Mutations in a minibinder against a staphylococcal eL8-family protein

The target is the ribosomal protein eL8/eL30/eS12/Gadd45 domain-containing protein from Staphylococcus.

Target sequence: MNQQQILNFLGLAMRAGKVKTGESVILAELKKHRLKLVLIASDASDNTKNNLINKCHSYQTPYRIISHRDDLGDALGKSARVNIGITDQGFAKKLMSMIDE

Starting minibinder, 89 residues: SKPERTAQEIFNLIEDLPPEDLKAVLAFFQEILELAEADLSEEAAREFERQGSRHYANVFRAARNNGEARRELKKLIERVERLIREKEA

Computed backbone of the complex, before any changes:
Amino acid sequence: MNQQQILNFLGLAMRAGKVKTGESVILAELKKHRLKLVLIASDASDNTKNNLINKCHSYQTPYRIISHRDDLGDALGKSARVNIGITDQGFAKKLMSMIDE
Amino acid sequence: SKPERTAQEIFNLIEDLPPEDLKAVLAFFQEILELAEADLSEEAAREFERQGSRHYANVFRAARNNGEARRELKKLIERVERLIREKEA
Repeated sequence: MNQQQILNFLGLAMRAGKVKTGESVILAELKKHRLKLVLIASDASDNTKNNLINKCHSYQTPYRIISHRDDLGDALGKSARVNIGITDQGFAKKLMSMIDE
Repeated sequence: SKPERTAQEIFNLIEDLPPEDLKAVLAFFQEILELAEADLSEEAAREFERQGSRHYANVFRAARNNGEARRELKKLIERVERLIREKEA
């Protein structure tokens, strides 16, 4: 599945109310086990990526590193985003399937 | 046509979703159609566009300004409705 199709699907998840973003929001939702997938921008700093990965491991939440912060933000209709949380299992499973193809 | 291809691409992305997720997507497409058919001011239309991805803002703008795009959105909505029924049967 190409990168643009993944981004278009992410935008649909946002419109369906299944997306969270923002560092403090993502951490709070992780602690509550409300995130089914975390997307991390490939151009995030190593510190940012490692911190997010460690937190995902701590809360047993799958993650994927994809795309670029500007493209992720554009997919959501927002400014650049380095972290994105998916709150719905159906959307999360489809996204992982598209990314892993 | 571009509207027809866009509608088919959207359907391909969502067709494997479970019914409850398809219903959320359906509600969004129904909202796009309702607003595209409404006599909105340019300011109101821009506000709706700001609250989502650029791709779906473009779908809204096309449906608002182009009869073929509006017809293809209506067809997409009907296809999704049928898909939900099939998955729940």

Every structure and every verdict on binding here comes from prediction, not measurement.

1. The starting design is the current lead, and Q51E changes a glutamine in its helix 3 that only grazes target R15. The variant's predicted binding falls far short of the lead's, and it has no reliable placement on the target. An acid near an arginine looks reasonable, so the contacts don't explain the loss.

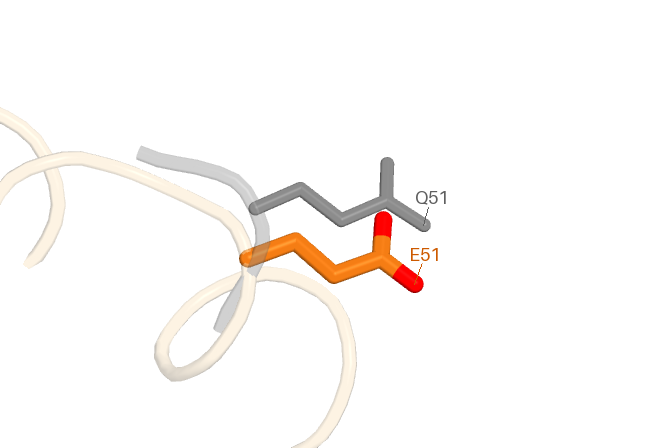
The Q51E site, with the old side chain in gray and the new one in orange; target residues, blue in close-ups, are too distant to be drawn here. Here and below, any dashes link polar atoms that lie close in one sampled model; the text counts only contacts that most of the models share.

2. E49M+Y56H alters binder E49, which has no lasting target contact, and Y56 in helix 4, which hydrogen-bonds to the backbone of target N8 and rests against N8, G11 and L12. The predicted effect on binding is detrimental, and no dependable complex emerges. I suspect the smaller, more polar histidine cannot stand in for tyrosine, though E49M may contribute.

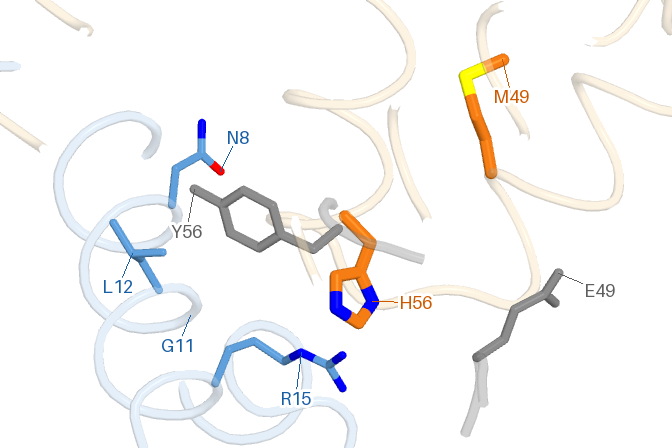
Y56H+E49M, with target N8, G11, L12 and R15.

3. H55F+K74E changes a helix 4 histidine lying against target N8 and a helix 5 lysine with no regular partner on the target. Set against the current lead, the variant is predicted to bind better, and both mutations are carried forward. Binder F55 still meets N8, while E74 stays out of the interface. The phenyl ring may pack more favorably, but its share cannot be separated from that of the charge reversal.

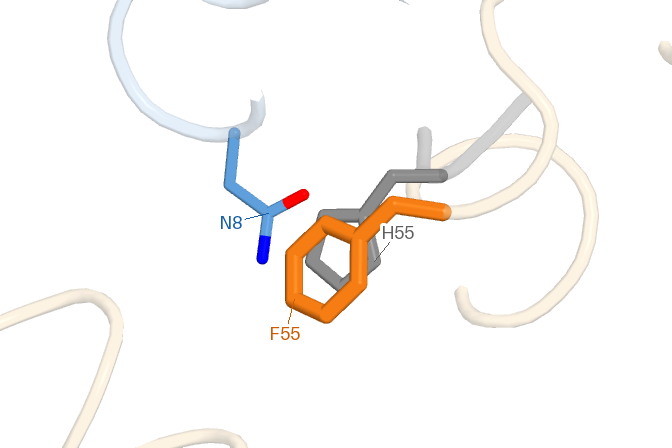
H55F beside target N8.

4. I14M replaces a helix 1 isoleucine in glancing contact with target F9 and L12. In prediction, the variant badly underperforms the current lead and finds no convincing position on the target. Such light contacts hardly account for that; perhaps the branched isoleucine supports the binder's own helix packing in a way flexible methionine cannot.

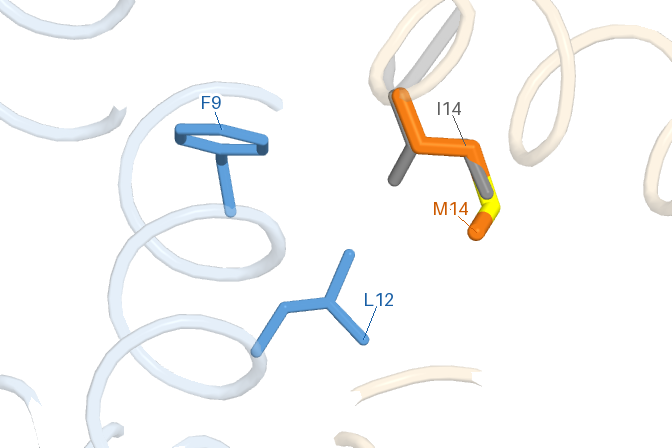
I14M with target F9 and L12.

5. A24K puts lysine in helix 2, where the binder's alanine sits against target A16. The computed effect on binding is severely detrimental, leaving the docking uncertain. Two alanines in contact imply a close approach, probably with too little room for a long, charged side chain.

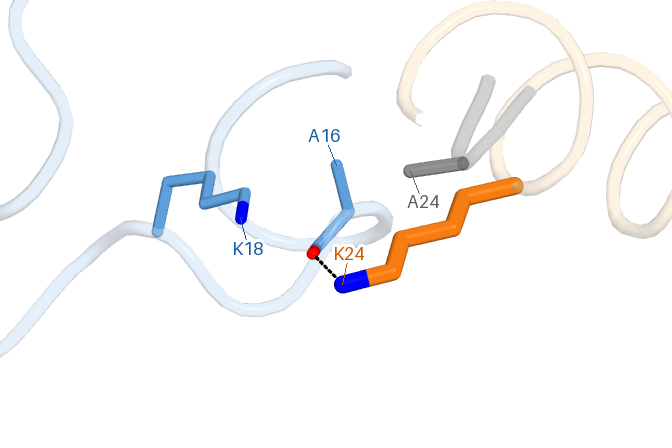
A24K with target A16 and K18.

6. G52L adds a side chain in the loop between binder helices 3 and 4, where glycine just brushes target G77. Compared with the current lead, predicted binding is far better, and this variant takes over. L52 now lies against target R15, and its neighbors engage target D74: S53 touches it, and R54 both touches it and makes a backbone hydrogen bond. Leucine likely covers the aliphatic stretch of the arginine while steadying a loop that glycine leaves mobile.

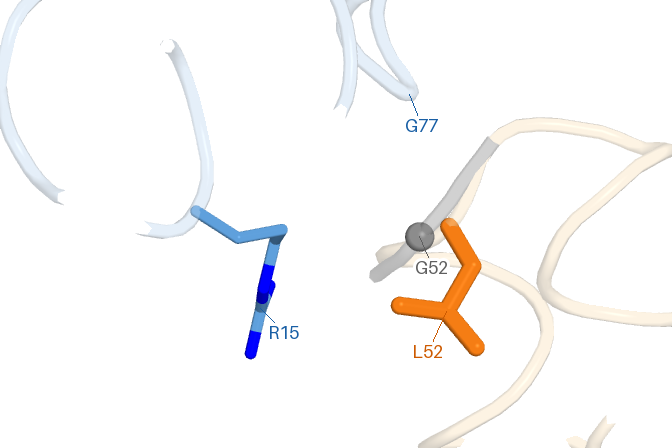
G52L with target R15 and G77.

7. L17Y+L52R replaces two of the binder's loop leucines, L17 against target F9 and F91, and L52 against target R15. The variant's modelled binding trails the current lead by a wide margin, with no trustworthy arrangement of the two chains. Tyrosine may crowd the phenylalanines, and arginine may repel R15; either or both could be responsible.

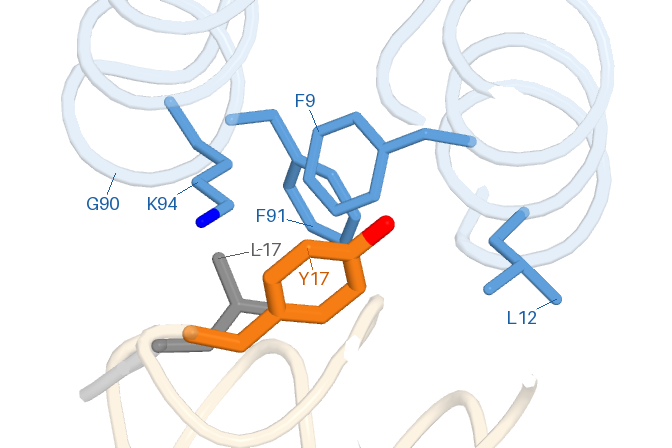
L17Y, overlaid on the earlier design's pose, with target F9, L12, G90, F91 and K94.

8. D21N changes a helix 2 aspartate that touches target F91 and sits near another acid, target D88. The predicted effect is favorable, and the variant becomes the current lead. N21 hydrogen-bonds to D88 and contacts G90 and F91. Nearby, binder D16 and L17 settle against target K94, while binder L13, L17 and P18 let go of target F9, F91 and G90, respectively. The amide seems to turn a repulsion into a hydrogen bond while preserving the side chain's reach.

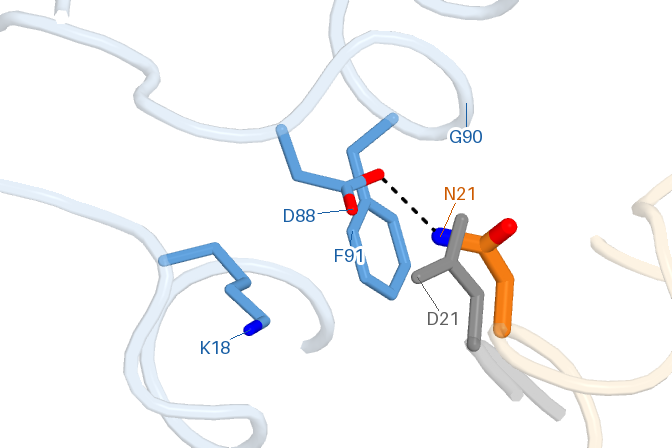
D21N with target K18, D88, G90 and F91.

9. D16K reverses the charge of a residue in the loop after binder helix 1 that leans on target K94 and forms a salt bridge with it. Against the current lead, it comes out far worse in prediction, and the complex is no longer well defined. Exchanging an ion pair for two neighboring positive charges is the likely cause.

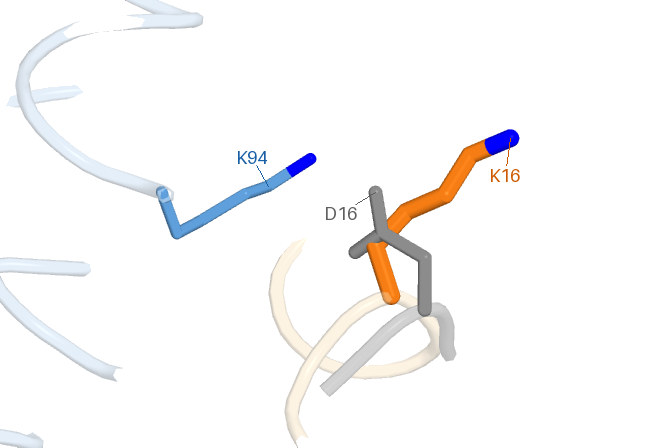
D16K, overlaid on the earlier design's pose, with target K94.

10. S53I enlarges a binder loop serine that contacts target D74 and A75. The variant is predicted to underperform the current lead heavily. Isoleucine keeps both partners, but binder R54 loses its packing and backbone hydrogen bond with D74, and binder L13 leaves target N8. The branched side chain probably pushes the adjoining backbone out of position.

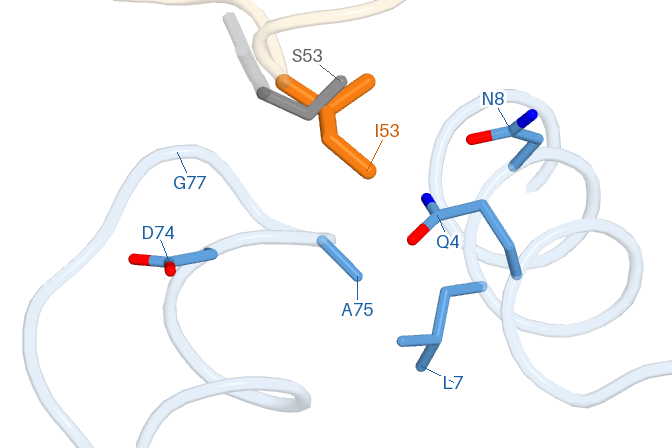
S53I with target Q4, L7, N8, D74, A75 and G77.

11. Y56W swaps the helix 4 tyrosine, with its hydrogen bond to the target N8 backbone and its contacts with N8, G11 and L12, for a larger ring. The modelled effect on binding is about neutral, so the lead keeps tyrosine. Tryptophan retains the hydrogen bond and L12, though the other packing lapses, as do the contacts of binder L13 with N8 and binder F29 with L12. A large aromatic with a hydrogen-bond donor appears to suffice.

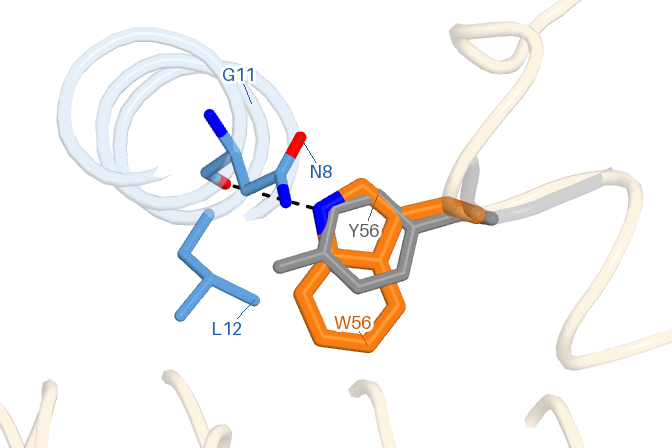
Y56W with target N8, G11 and L12.

12. L17I moves the branch point of the binder loop leucine that now rests on target F9 and K94. Relative to the current lead, predicted binding is far worse, and the binder cannot be placed with any assurance. Size and hydrophobicity hardly change, so shape is the likely issue, either against the target or in the conformation of the loop.

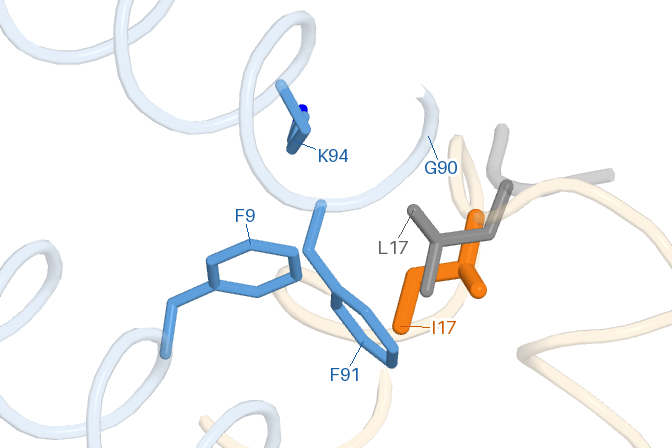
L17I, overlaid on the earlier design's pose, with target F9, G90, F91 and K94.

13. F55D puts an acid in place of the helix 4 ring that lies against target N8. The variant's computed binding is far below the current lead's. D55 still touches N8, and both it and binder Y56 gain hydrogen bonds to that residue, but binder S53 and R54 lose their packing on target D74, along with R54's backbone hydrogen bond. The new polar contacts apparently do not repay the missing ring and the loosened loop.

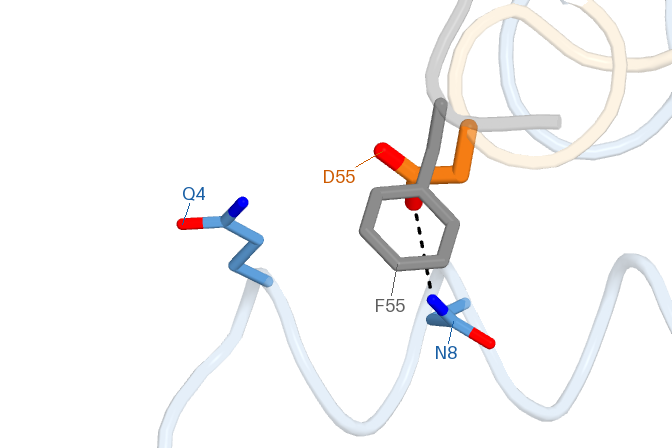
F55D with target Q4 and N8.

14. L52I exchanges the binder loop leucine on target R15 for its isomer. The expected effect on binding is roughly neutral, and leucine stays. I52 makes the same contact, suggesting that this position needs a nonpolar side chain of about this size and cares little where it branches.

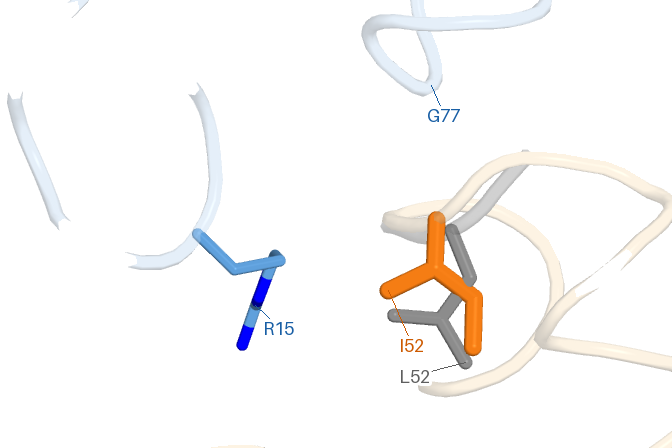
L52I with target R15 and G77.

15. R50Y replaces a helix 3 arginine in marginal contact with target G77. Beside the current lead, the variant is predicted to be about equivalent, and it is not adopted. Tyrosine also only skims G77, so neither the charge nor the ring seems to matter much at this edge.

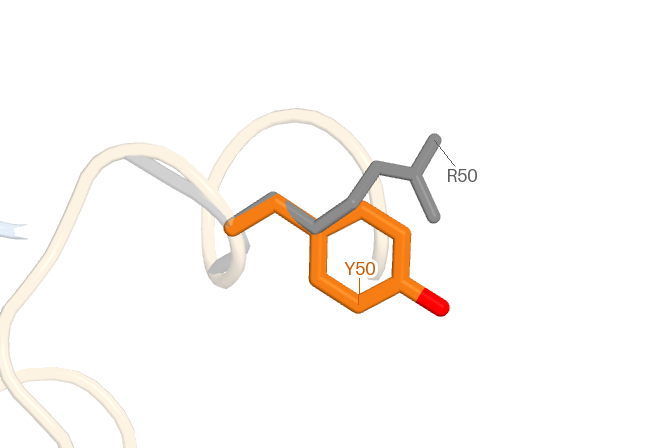
R50Y, with no target residue near enough to draw.

16. N21S shortens the helix 2 asparagine that hydrogen-bonds to target D88 and touches G90 and F91. The variant's predicted binding lags far behind the current lead's. Serine holds only F91, and binder L13 loses target N8. Since serine is also uncharged, avoiding repulsion is evidently not enough; the side chain probably has to reach D88.

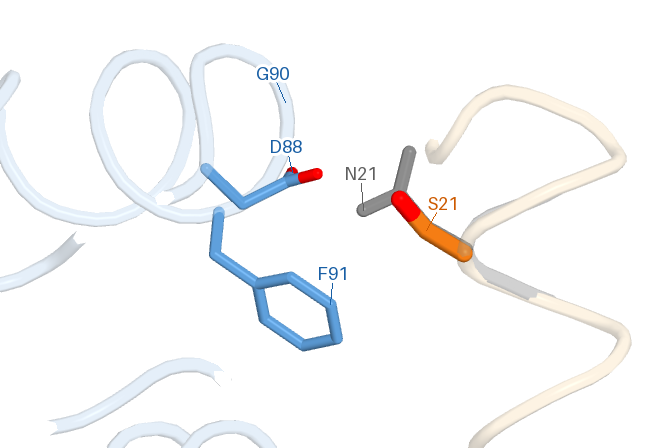
N21S with target D88, G90 and F91.

17. T6V trades a hydroxyl for a methyl at a helix 1 position with no persistent target contact. The computed effect is essentially neutral, and the lead is unchanged. Valine stays clear of the target too, which presumably explains the indifference.

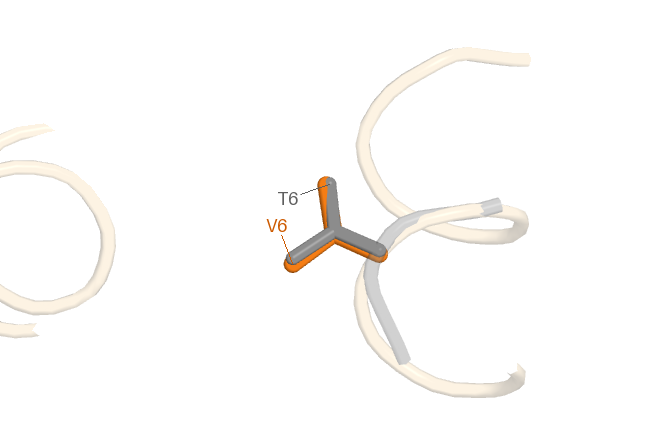
T6V, with no target residue within drawing distance.

18. Y56L puts an aliphatic side chain where the binder's tyrosine covers target N8, G11 and L12 and bonds to the N8 backbone. Against the current lead, modelled binding is far worse. Leucine touches target L12 and R15, but the hydrogen bond is gone. Binder V25 and F28 lose L12, binder L13 shifts from N8 to target F9, and binder L17 regains target F91. Given that tryptophan is tolerated, I read this site as needing a large ring, a well-placed donor, or both.

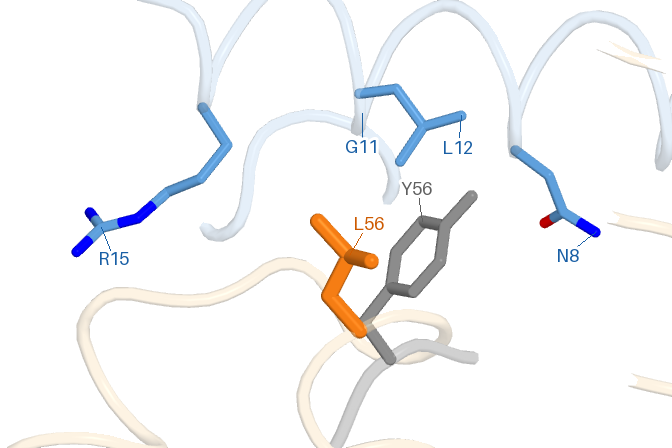
Y56L with target N8, G11, L12 and R15.

19. A24S+E31I changes two helix 2 residues, the alanine against target A16 and a glutamate that forms a salt bridge with target R15. The variant is predicted to fall well short of the current lead, a large loss. S24 still meets A16, but I31 has no stable target contact, and binder L13 loses target N8. The missing salt bridge is the obvious suspect, although a hydroxyl in the close alanine contact could also be costly.

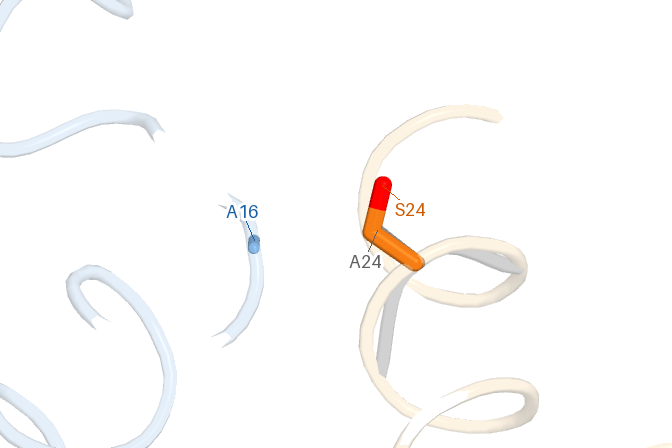
A24S beside target A16.

The best design overall is variant 8, carrying D21N+G52L+H55F+K74E. It is predicted to bind far better than the starting design, and its interface is modelled with confidence.

Final sequence: SKPERTAQEIFNLIEDLPPENLKAVLAFFQEILELAEADLSEEAAREFERQLSRFYANVFRAARNNGEARRELEKLIERVERLIREKEA

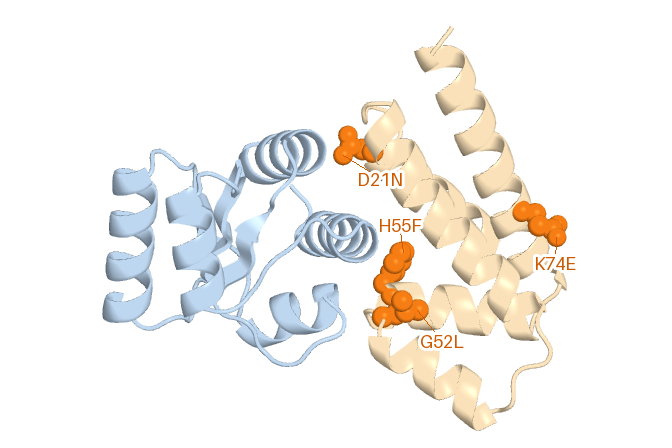
The whole final complex, with the target in pale blue, the binder in pale orange and the side chains that differ from the start as orange spheres.

The predictions favor a binder that covers the target's nonpolar surface at F9, L12 and F91 with well-fitted hydrophobic side chains, here L17, V25, F28 and F29. Shape matters at binder position 17, where even isoleucine is a poor substitute for leucine. Position 56 does best with tyrosine or tryptophan, lying on target L12 and hydrogen-bonding to the N8 backbone, with phenylalanine beside it at 55. Position 24, facing target A16, appears to need a small residue such as alanine.

Around that center, the predictions favor a suitable partner for each charged target residue at the site: aspartate at binder position 16 for K94, asparagine at 21 for D88, and leucine or isoleucine at 52 for R15, probably helped by glutamate at 31. Serine at 53 seems to let binder R54 approach target D74, where the final model shows a backbone hydrogen bond and a salt bridge.

The mutations to avoid, as modelled, are lysine at binder position 16 or 24, aspartate or serine at 21, isoleucine at 17 or 53, aspartate at 55 and leucine at 56. Light contact is no guarantee of freedom: positions 6 and 50 tolerate the changes tried, but I14M and Q51E each carry a large predicted cost.